# Designing a nanobody against a Streptomyces tetratricopeptide repeat protein

The target, a Streptomyces tetratricopeptide repeat protein (possibly a single domain of it): MEGAIEVYRWQAEYDSWHAPALLARLLARHGRGAEAVEVVRAMNSAEDRIVDLLCELLAAEGRAGEGLAHLDALEARGTWEPWELFRLRARLLAACGRLDEAVEEARASSGSGGPYAAEEMARLLADAGRPEEAIAFLDSDRPEHRRTLGLLLIERGRAEEAVPLPRAPRSTTPPPEPEPGPGPAGHGDCPHF

The starting nanobody, numbered sequentially rather than by an antibody scheme: DVQLVESGGGVVQPGGSLRLSCVASGYPYNADVMGWYRQAPGKEREKVAHIDYEGNIKYADSAKGRFTISRDESKNTVYLQMNSLRPEDTAAYYCRAFYQLISQFYWGQGTLVTVSS

Predicted complex (target, then binder):
């Protein structure tokens, strides 16, 4: 482990993402999360993959407040889409027991979460052990929600309720596919479910 | 696993054109958002353009009027048509995809664009 860390430190001088990210994840896995955060803080903070990793590590370290402050600074720069920032803010709030604040923000008419707020909140609610709220957060009349709703129903062992839902129009696969629903997270090799 | 492969970079004279392509693979659904970023030597990576599954497009100010983003859903491919290229457009150009179902961004390895006489 220590030898691998030294190799990645050396490589990080010449690689702006892959080696530093692997180093940070290795450090975090071995109880050196504070060092992992510092590795990521030294990286270019303008990229969403770097900000994603920083927020993940800060949440794991119980330092979600620093992550929220970082997102406020990025918002002030004005180059980020509101939904990109909301996605991360909601995850940080969930990590520090403030998920209901994220839910309230997602429902506010001001629309800070953008077009994906409901789907992001449903994912977070399900992960927090609140799957009925996650399902209720989605509107089956909205095409962009139907795919997420179907997956959540399947994960809950309610696959028969998912079958009659219209297919999500957001799937734009070039050839006609066999039903994407038969390979859902409950039965298929979904990469993250 | 999701992979993004860019192509179409190269060397071109000022005022010339290039068409970049990015093919996404490794996931059963098409990306919900695809976009282009660029990074010049010594500079931060910056957004150039993005397009979502409904065809809604947003450009950075530096790209408006000269660059056009489009996608071919049948090939799971996003394009960047770059016209009236200038030396300051010299950069590595990166494709990015977002998949809402897993709430994840993926990046390509980049394609180099050099604009010089």

All structures and binding effects described here are computed predictions, not laboratory measurements.

1. Does the CDR3 swap p.Leu101Phe hurt or help predicted binding? It hurts. The binder's Leu101 nestles against target Arg147, Thr148 and Leu151, and its backbone hydrogen-bonds to target Arg123. With phenylalanine, the candidate cannot be placed reliably. A rigid ring may be too bulky for a spot that suits leucine.

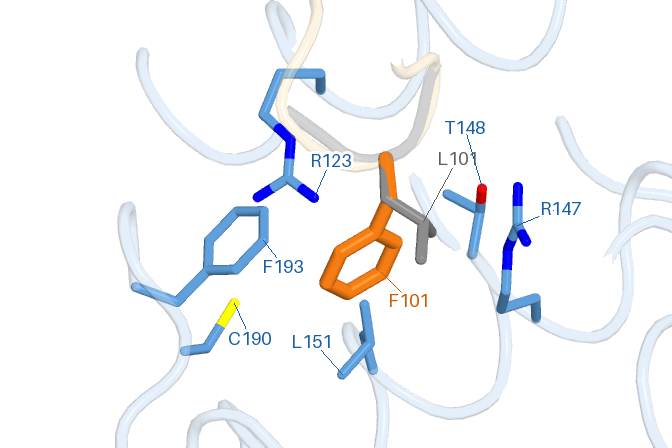
p.Leu101Phe laid onto the earlier design's pose, with the old side chain gray, the new one orange, and target residues including Arg123, Arg147, Thr148 and Leu151 blue. These views use one predicted model apiece and draw its polar contacts as dashes; the description keeps to bonds found in a majority of the models.

2. Does p.Phe105Met, also in CDR3, gain or lose predicted affinity relative to the starting design? It loses affinity. Phe105 rests against target Trp83 and Arg87, both good partners for an aromatic ring. Methionine is hydrophobic but flexible and has no flat face, which may be why no dependable binding arrangement emerges.

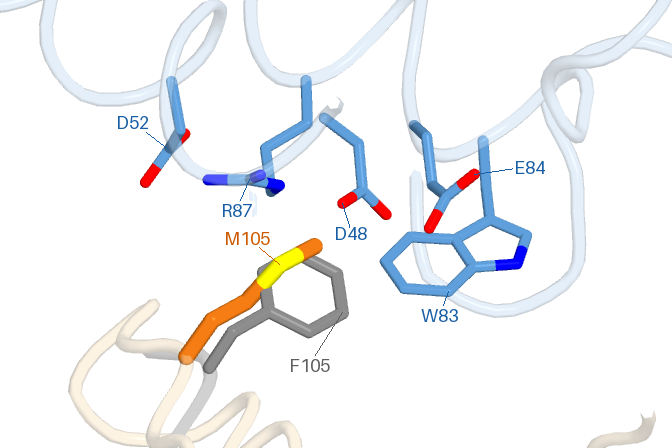
p.Phe105Met with target Trp83, Glu84 and Arg87.

3. If p.Asp32Trp were made in CDR1, would modelled binding suffer? Yes, it would. Asp32 forms a salt bridge with target Arg147. Tryptophan removes the charge and adds bulk, either of which could explain why the candidate's position becomes uncertain.

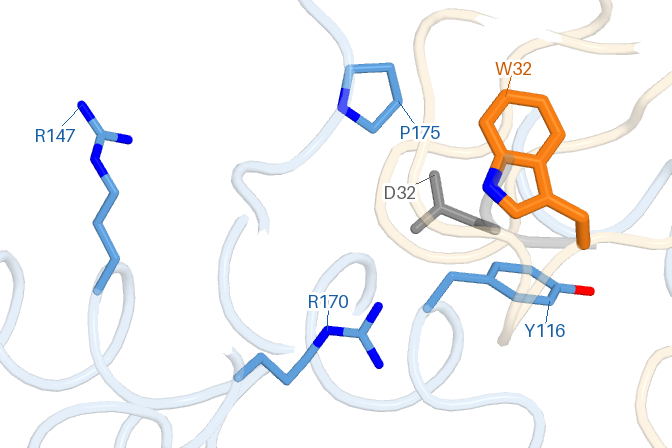
p.Asp32Trp with target Tyr116 and Arg147.

4. Is the nanobody expected to bind better or worse after p.Tyr53Trp in CDR2? Neither; it should be similar. Tyr53 touches target Glu144, while tryptophan also reaches Tyr116, Pro143 and Arg170. The binder moves, and its Asp32 backbone gains a hydrogen bond to target Tyr116. The broader contact brings no clear benefit, so the starting design stays.

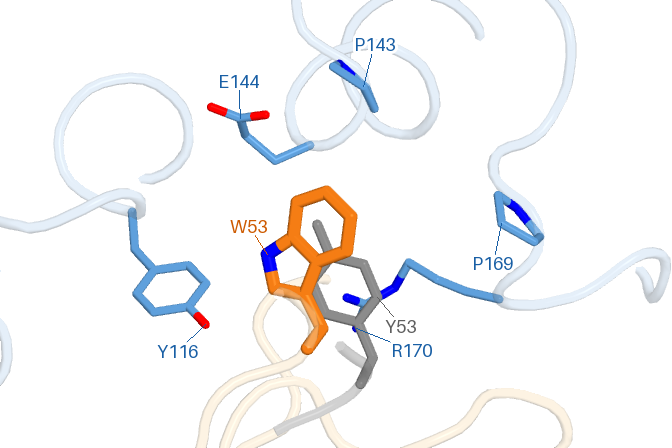
p.Tyr53Trp with target Tyr116, Pro143, Glu144 and Arg170.

5. Do p.Pro28Val in CDR1 and p.Gln100Ala in CDR3 together hurt or help predicted binding? They help. Pro28 only grazes target Thr173, whereas valine sits against Pro169. Ala100 retains glutamine's contact with target Tyr116 but gives up Glu119. In the adjusted pose, binder Tyr29 meets target Pro169 and hydrogen-bonds to the Arg167 backbone, and binder Tyr53 hydrogen-bonds to target Glu144. Neither swap can be credited alone, and both are carried forward in the best design so far.

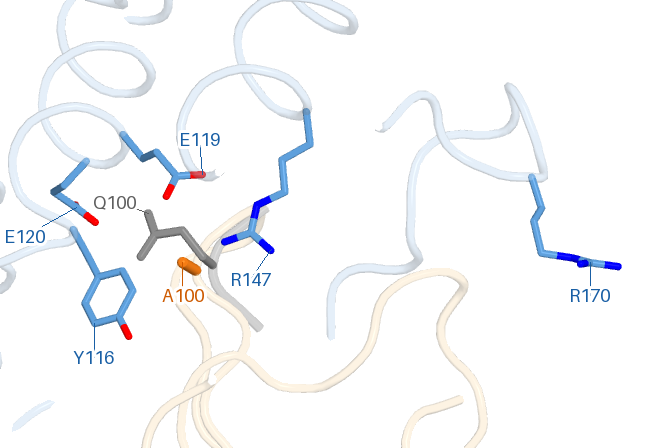
p.Gln100Ala with target Tyr116, Glu119 and Glu120.

6. Does p.Asp32Val gain or lose computed affinity against the best design so far? It loses affinity. Valine still touches target Tyr116 but cannot pair with Arg147. As the binder moves, its Tyr29 loses the bond to target Arg167, Ala100 leaves target Tyr116, and Leu101 leaves target Arg147. Since even a modest side chain does worse, bulk alone seems not to be the problem here.

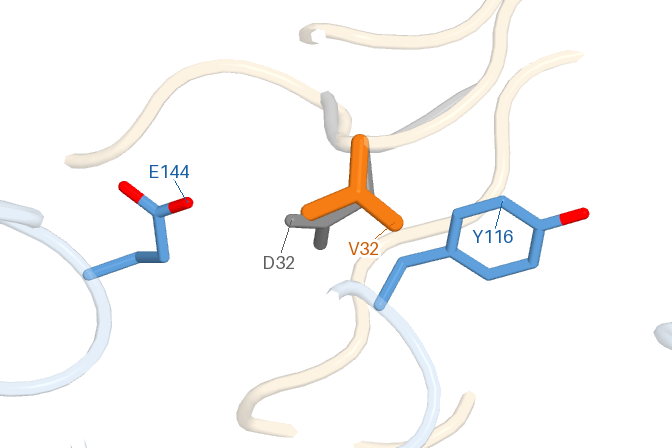
p.Asp32Val with target Tyr116 and Glu144, the old binder laid onto the new pose.

7. If p.Asp32Tyr were made, would predicted binding suffer? Yes, severely. Aspartate lies beside target Tyr116 and pairs with Arg147, while the tyrosine candidate finds no trustworthy placement. Tryptophan, valine and tyrosine all point to a preference for a short, acidic side chain.

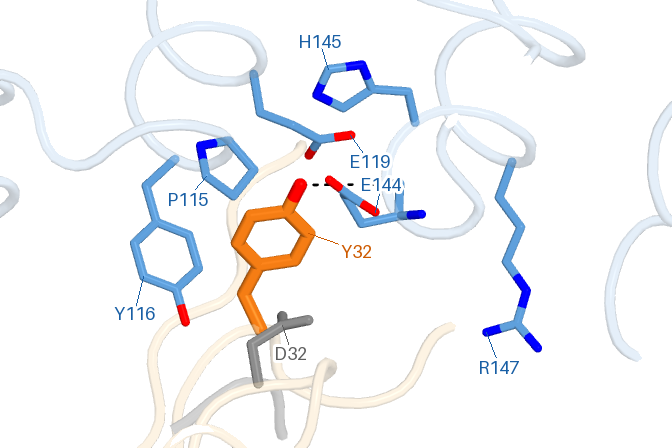
p.Asp32Tyr with target Tyr116, Glu144 and Arg147.

8. Would modelled binding be better or worse after p.Tyr53Gly? Neither; it stays about level. Glycine gives up tyrosine's hydrogen bond and packing with target Glu144, though the repositioned binder gains a bond from its Ala100 backbone to target Arg123. The ring at 53 appears dispensable, as enlarging or removing it changes little. Tyr53 is retained.

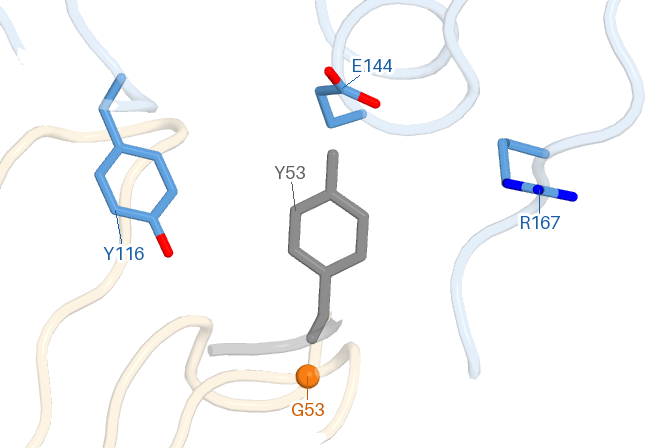
p.Tyr53Gly with target Tyr116, Glu144 and Arg167.

9. Do p.Val28Ser and p.Phe105Arg together hurt or help computed binding? They hurt. Val28 had touched target Pro169, and Phe105 had lain against target Trp83, Glu84 and Arg87. The candidate cannot be positioned with confidence. Arginine might be repelled by target Arg87, but losing the ring or the valine could equally be responsible.

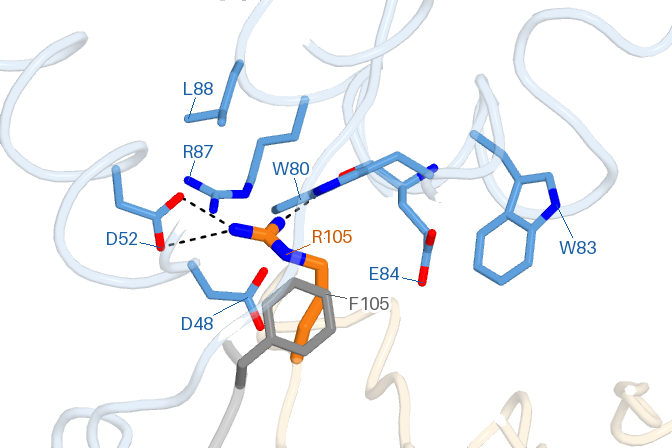
p.Phe105Arg with target Trp83, Glu84 and Arg87.

10. Does p.Val33Asp in CDR1 gain or lose predicted affinity? It gains a great deal. Valine contacts target Trp83 and Tyr116; aspartate stays against Tyr116 and hydrogen-bonds to it. The binder resettles, its framework Lys47 pairing with target Glu84 and its Tyr53 trading the bond to target Glu144 for one to the Pro115 backbone. Tyr116 seems to reward a polar partner that valine cannot supply. This becomes the best design so far.

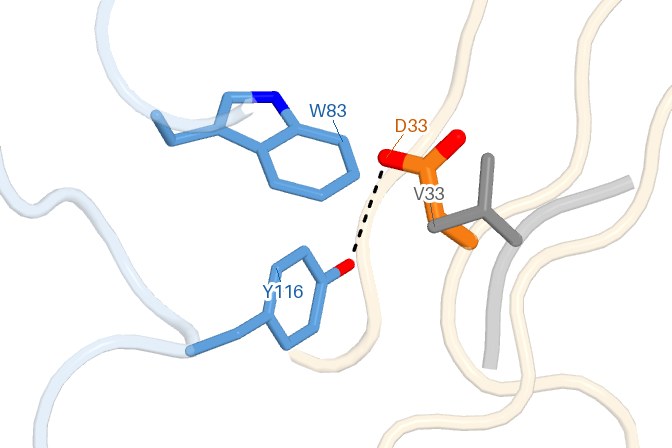
p.Val33Asp with target Trp83 and Tyr116.

11. If p.Tyr53Arg were made, would modelled binding suffer? No, it would improve. Arginine preserves the hydrogen bonds to target Pro115 and Tyr116 and adds salt bridges to Glu119 and Glu144, despite the like charge of target Arg142 nearby. Charge pairing plausibly supplies what tyrosine, tryptophan and glycine cannot. With the accompanying movement, binder Asp33, His50 and Ala100 gain contact with target Trp83, Glu81 and Glu119, respectively. Binder Asp32 loses its salt bridge to target Arg147, so that pairing is not indispensable. The swap joins the best design so far.

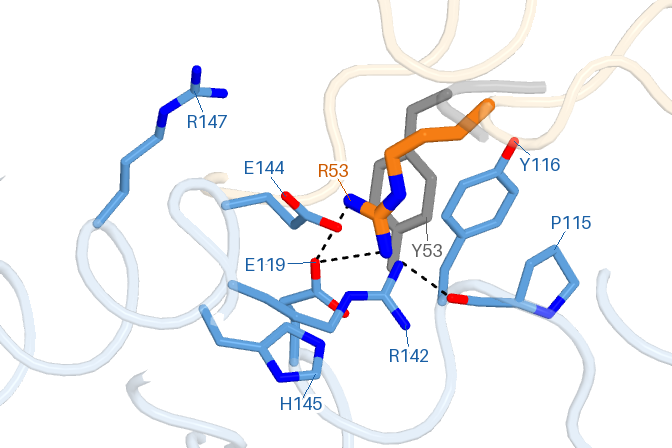
p.Tyr53Arg with target Pro115, Tyr116, Glu119, Arg142 and Glu144.

12. Is binding expected to be better or worse after p.Phe98Met and p.Ser103Asn in CDR3? Much worse. Met98 keeps target Trp83 and Tyr116 but loses phenylalanine's contact with Arg87. Ser103 hydrogen-bonds to target Arg87, Arg91 and Glu120; asparagine keeps only Glu120 and a backbone bond to Arg91. Both swaps thus let go of Arg87, a plausible cause, though their shares cannot be separated. New framework contacts with target Ser45 and Arg49 do not compensate.

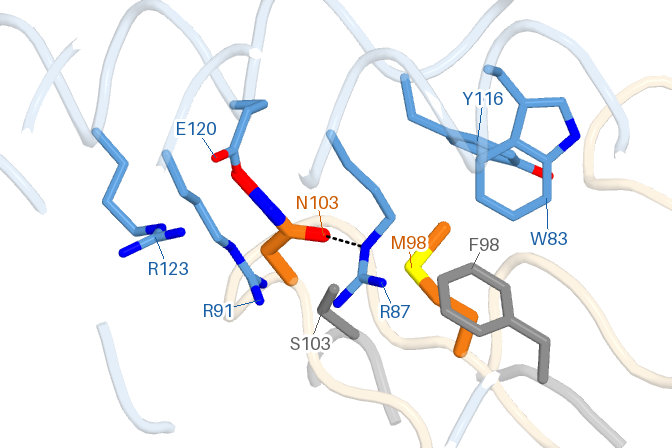
p.Ser103Asn and p.Phe98Met with target Trp83, Arg87, Arg91, Tyr116 and Glu120.

13. Do p.Asp52Leu in CDR2 and p.Phe105Asn together hurt or help predicted binding? They hurt. Leucine touches target Pro115 just as aspartate did, but Asn105 leaves target Trp83 and merely brushes Arg87 and the target's own Asp52. The displaced binder also loses the bond from its Asp33 to target Tyr116 and the salt bridge from its Arg96 to target Asp48. Given the methionine result, the missing ring is the likelier culprit, although leucine may contribute.

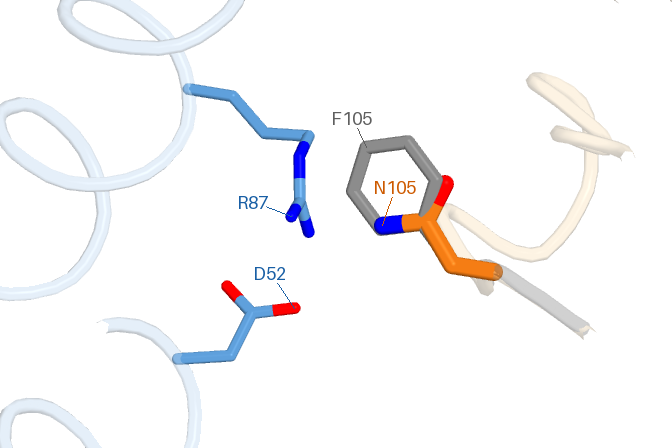
p.Phe105Asn with target Asp52 and Arg87, the old binder laid onto the new pose.

14. Does p.Asp33Ser gain or lose computed affinity against the best design so far? It loses affinity. Serine hardly reaches target Trp83 and Tyr116, and aspartate's hydrogen bond to Tyr116 disappears. Though polar, serine is probably too short, and it lacks the charge that makes aspartate a strong acceptor.

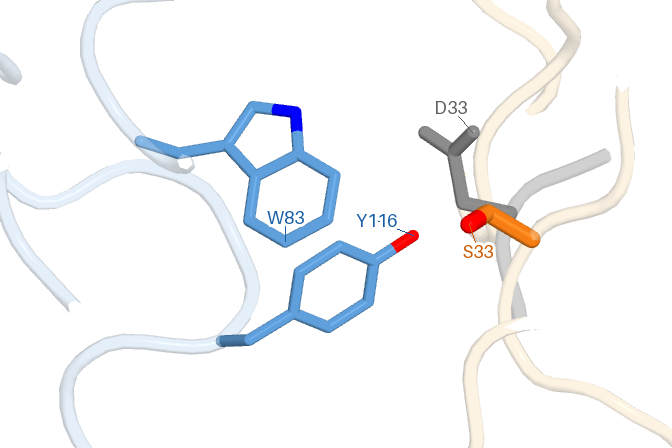
p.Asp33Ser with target Trp83 and Tyr116.

15. If p.Arg96Phe and p.Leu101Thr were made in CDR3, would predicted binding suffer? Yes, greatly. Arg96 forms salt bridges with target Asp48 and Glu84, where phenylalanine makes no lasting contact. Thr101 keeps target Arg147 and Leu151 but loses Thr148. The binder tips, regaining CDR1 contacts with target Arg167 and Pro169 while its framework Arg45 parts from target Glu47. Leaving the acidic patch unpaired is probably costly, but the smaller side chain at 101 may share the blame.

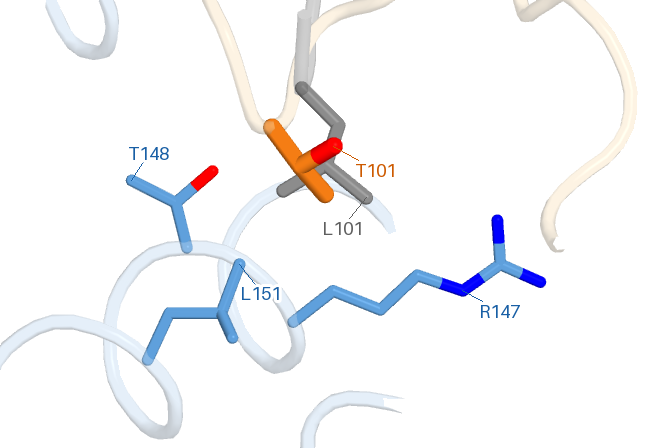
p.Leu101Thr with target Arg147, Thr148 and Leu151.

16. Would modelled binding be better or worse after p.Phe98Tyr? Neither; it should be similar. Although the pose changes, tyrosine lies against the same target residues, Trp83, Arg87 and Tyr116. The ring appears to do the work, with the hydroxyl merely tolerated. Phe98 stays.

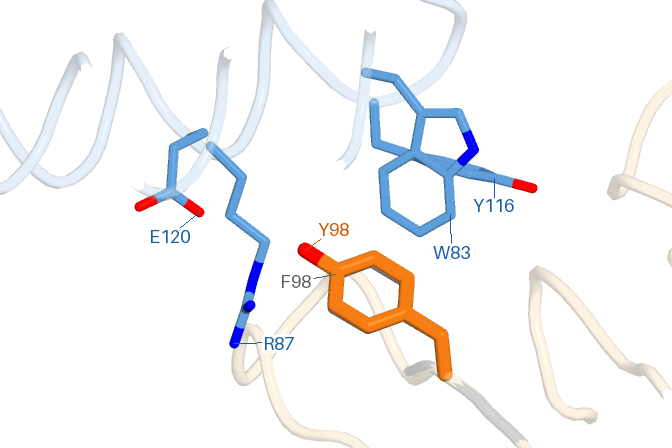
p.Phe98Tyr with target Trp83, Arg87 and Tyr116, the old binder laid onto the new pose.

17. Does p.Asp33Gln hurt or help predicted binding? It hurts. Glutamine only skims target Trp83 and Tyr116, without aspartate's hydrogen bond. Binder Arg53 loses its bonds to target Pro115 and Tyr116 and moves near the like-charged Arg147, and a restored salt bridge between Arg147 and binder Asp32 does not make up for this. Aspartate outperforms valine, serine and glutamine, suggesting that its charge and length suit the site.

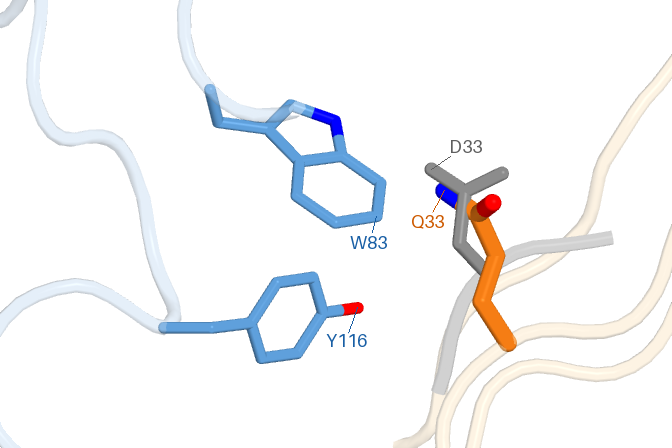
p.Asp33Gln with target Trp83 and Tyr116.

The best design overall is candidate 11, carrying p.Pro28Val, p.Val33Asp, p.Tyr53Arg and p.Gln100Ala. It is confidently modelled and predicted to bind far better than the starting nanobody.

Its sequence is: DVQLVESGGGVVQPGGSLRLSCVASGYVYNADDMGWYRQAPGKEREKVAHIDREGNIKYADSAKGRFTISRDESKNTVYLQMNSLRPEDTAAYYCRAFYALISQFYWGQGTLVTVSS

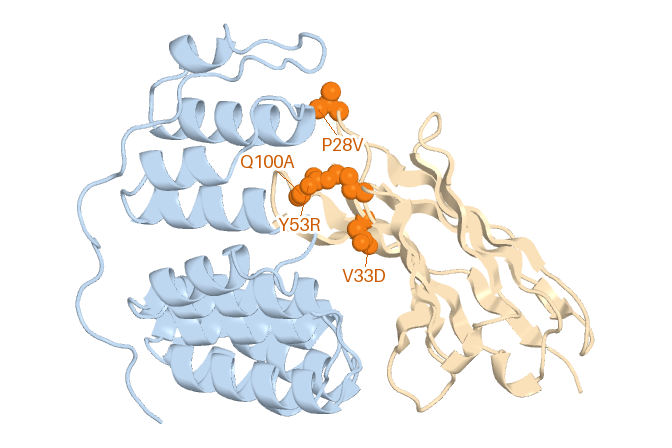
The whole final complex, with the target pale blue, the binder pale orange and side chains that differ from the start as orange spheres.

For this target, the predictions favor aromatic rings at binder positions 98 and 105 against target Trp83 and Arg87, with phenylalanine or tyrosine serving at 98. They favor aspartate at 33 to hydrogen-bond with target Tyr116, aspartate at 32 beside it, and arginine at 53 to pair with target Glu119 and Glu144. Leucine at 101 suits the patch formed by target Arg147, Thr148 and Leu151.

Support for Arg96 facing target Asp48 and Glu84, and for Ser103 among target Arg87, Arg91 and Glu120, comes only from paired swaps, as does that for Val28 and Ala100. The binder's Arg45, Lys47, Lys58 and Trp107 also meet acidic target residues but were never varied.

The predictions argue against hydrophobic or aromatic side chains at 32, neutral ones at 33, phenylalanine at 101 and removal of the ring at 105. Extra bulk brings no predicted gain in these candidates, whereas well-placed charges do.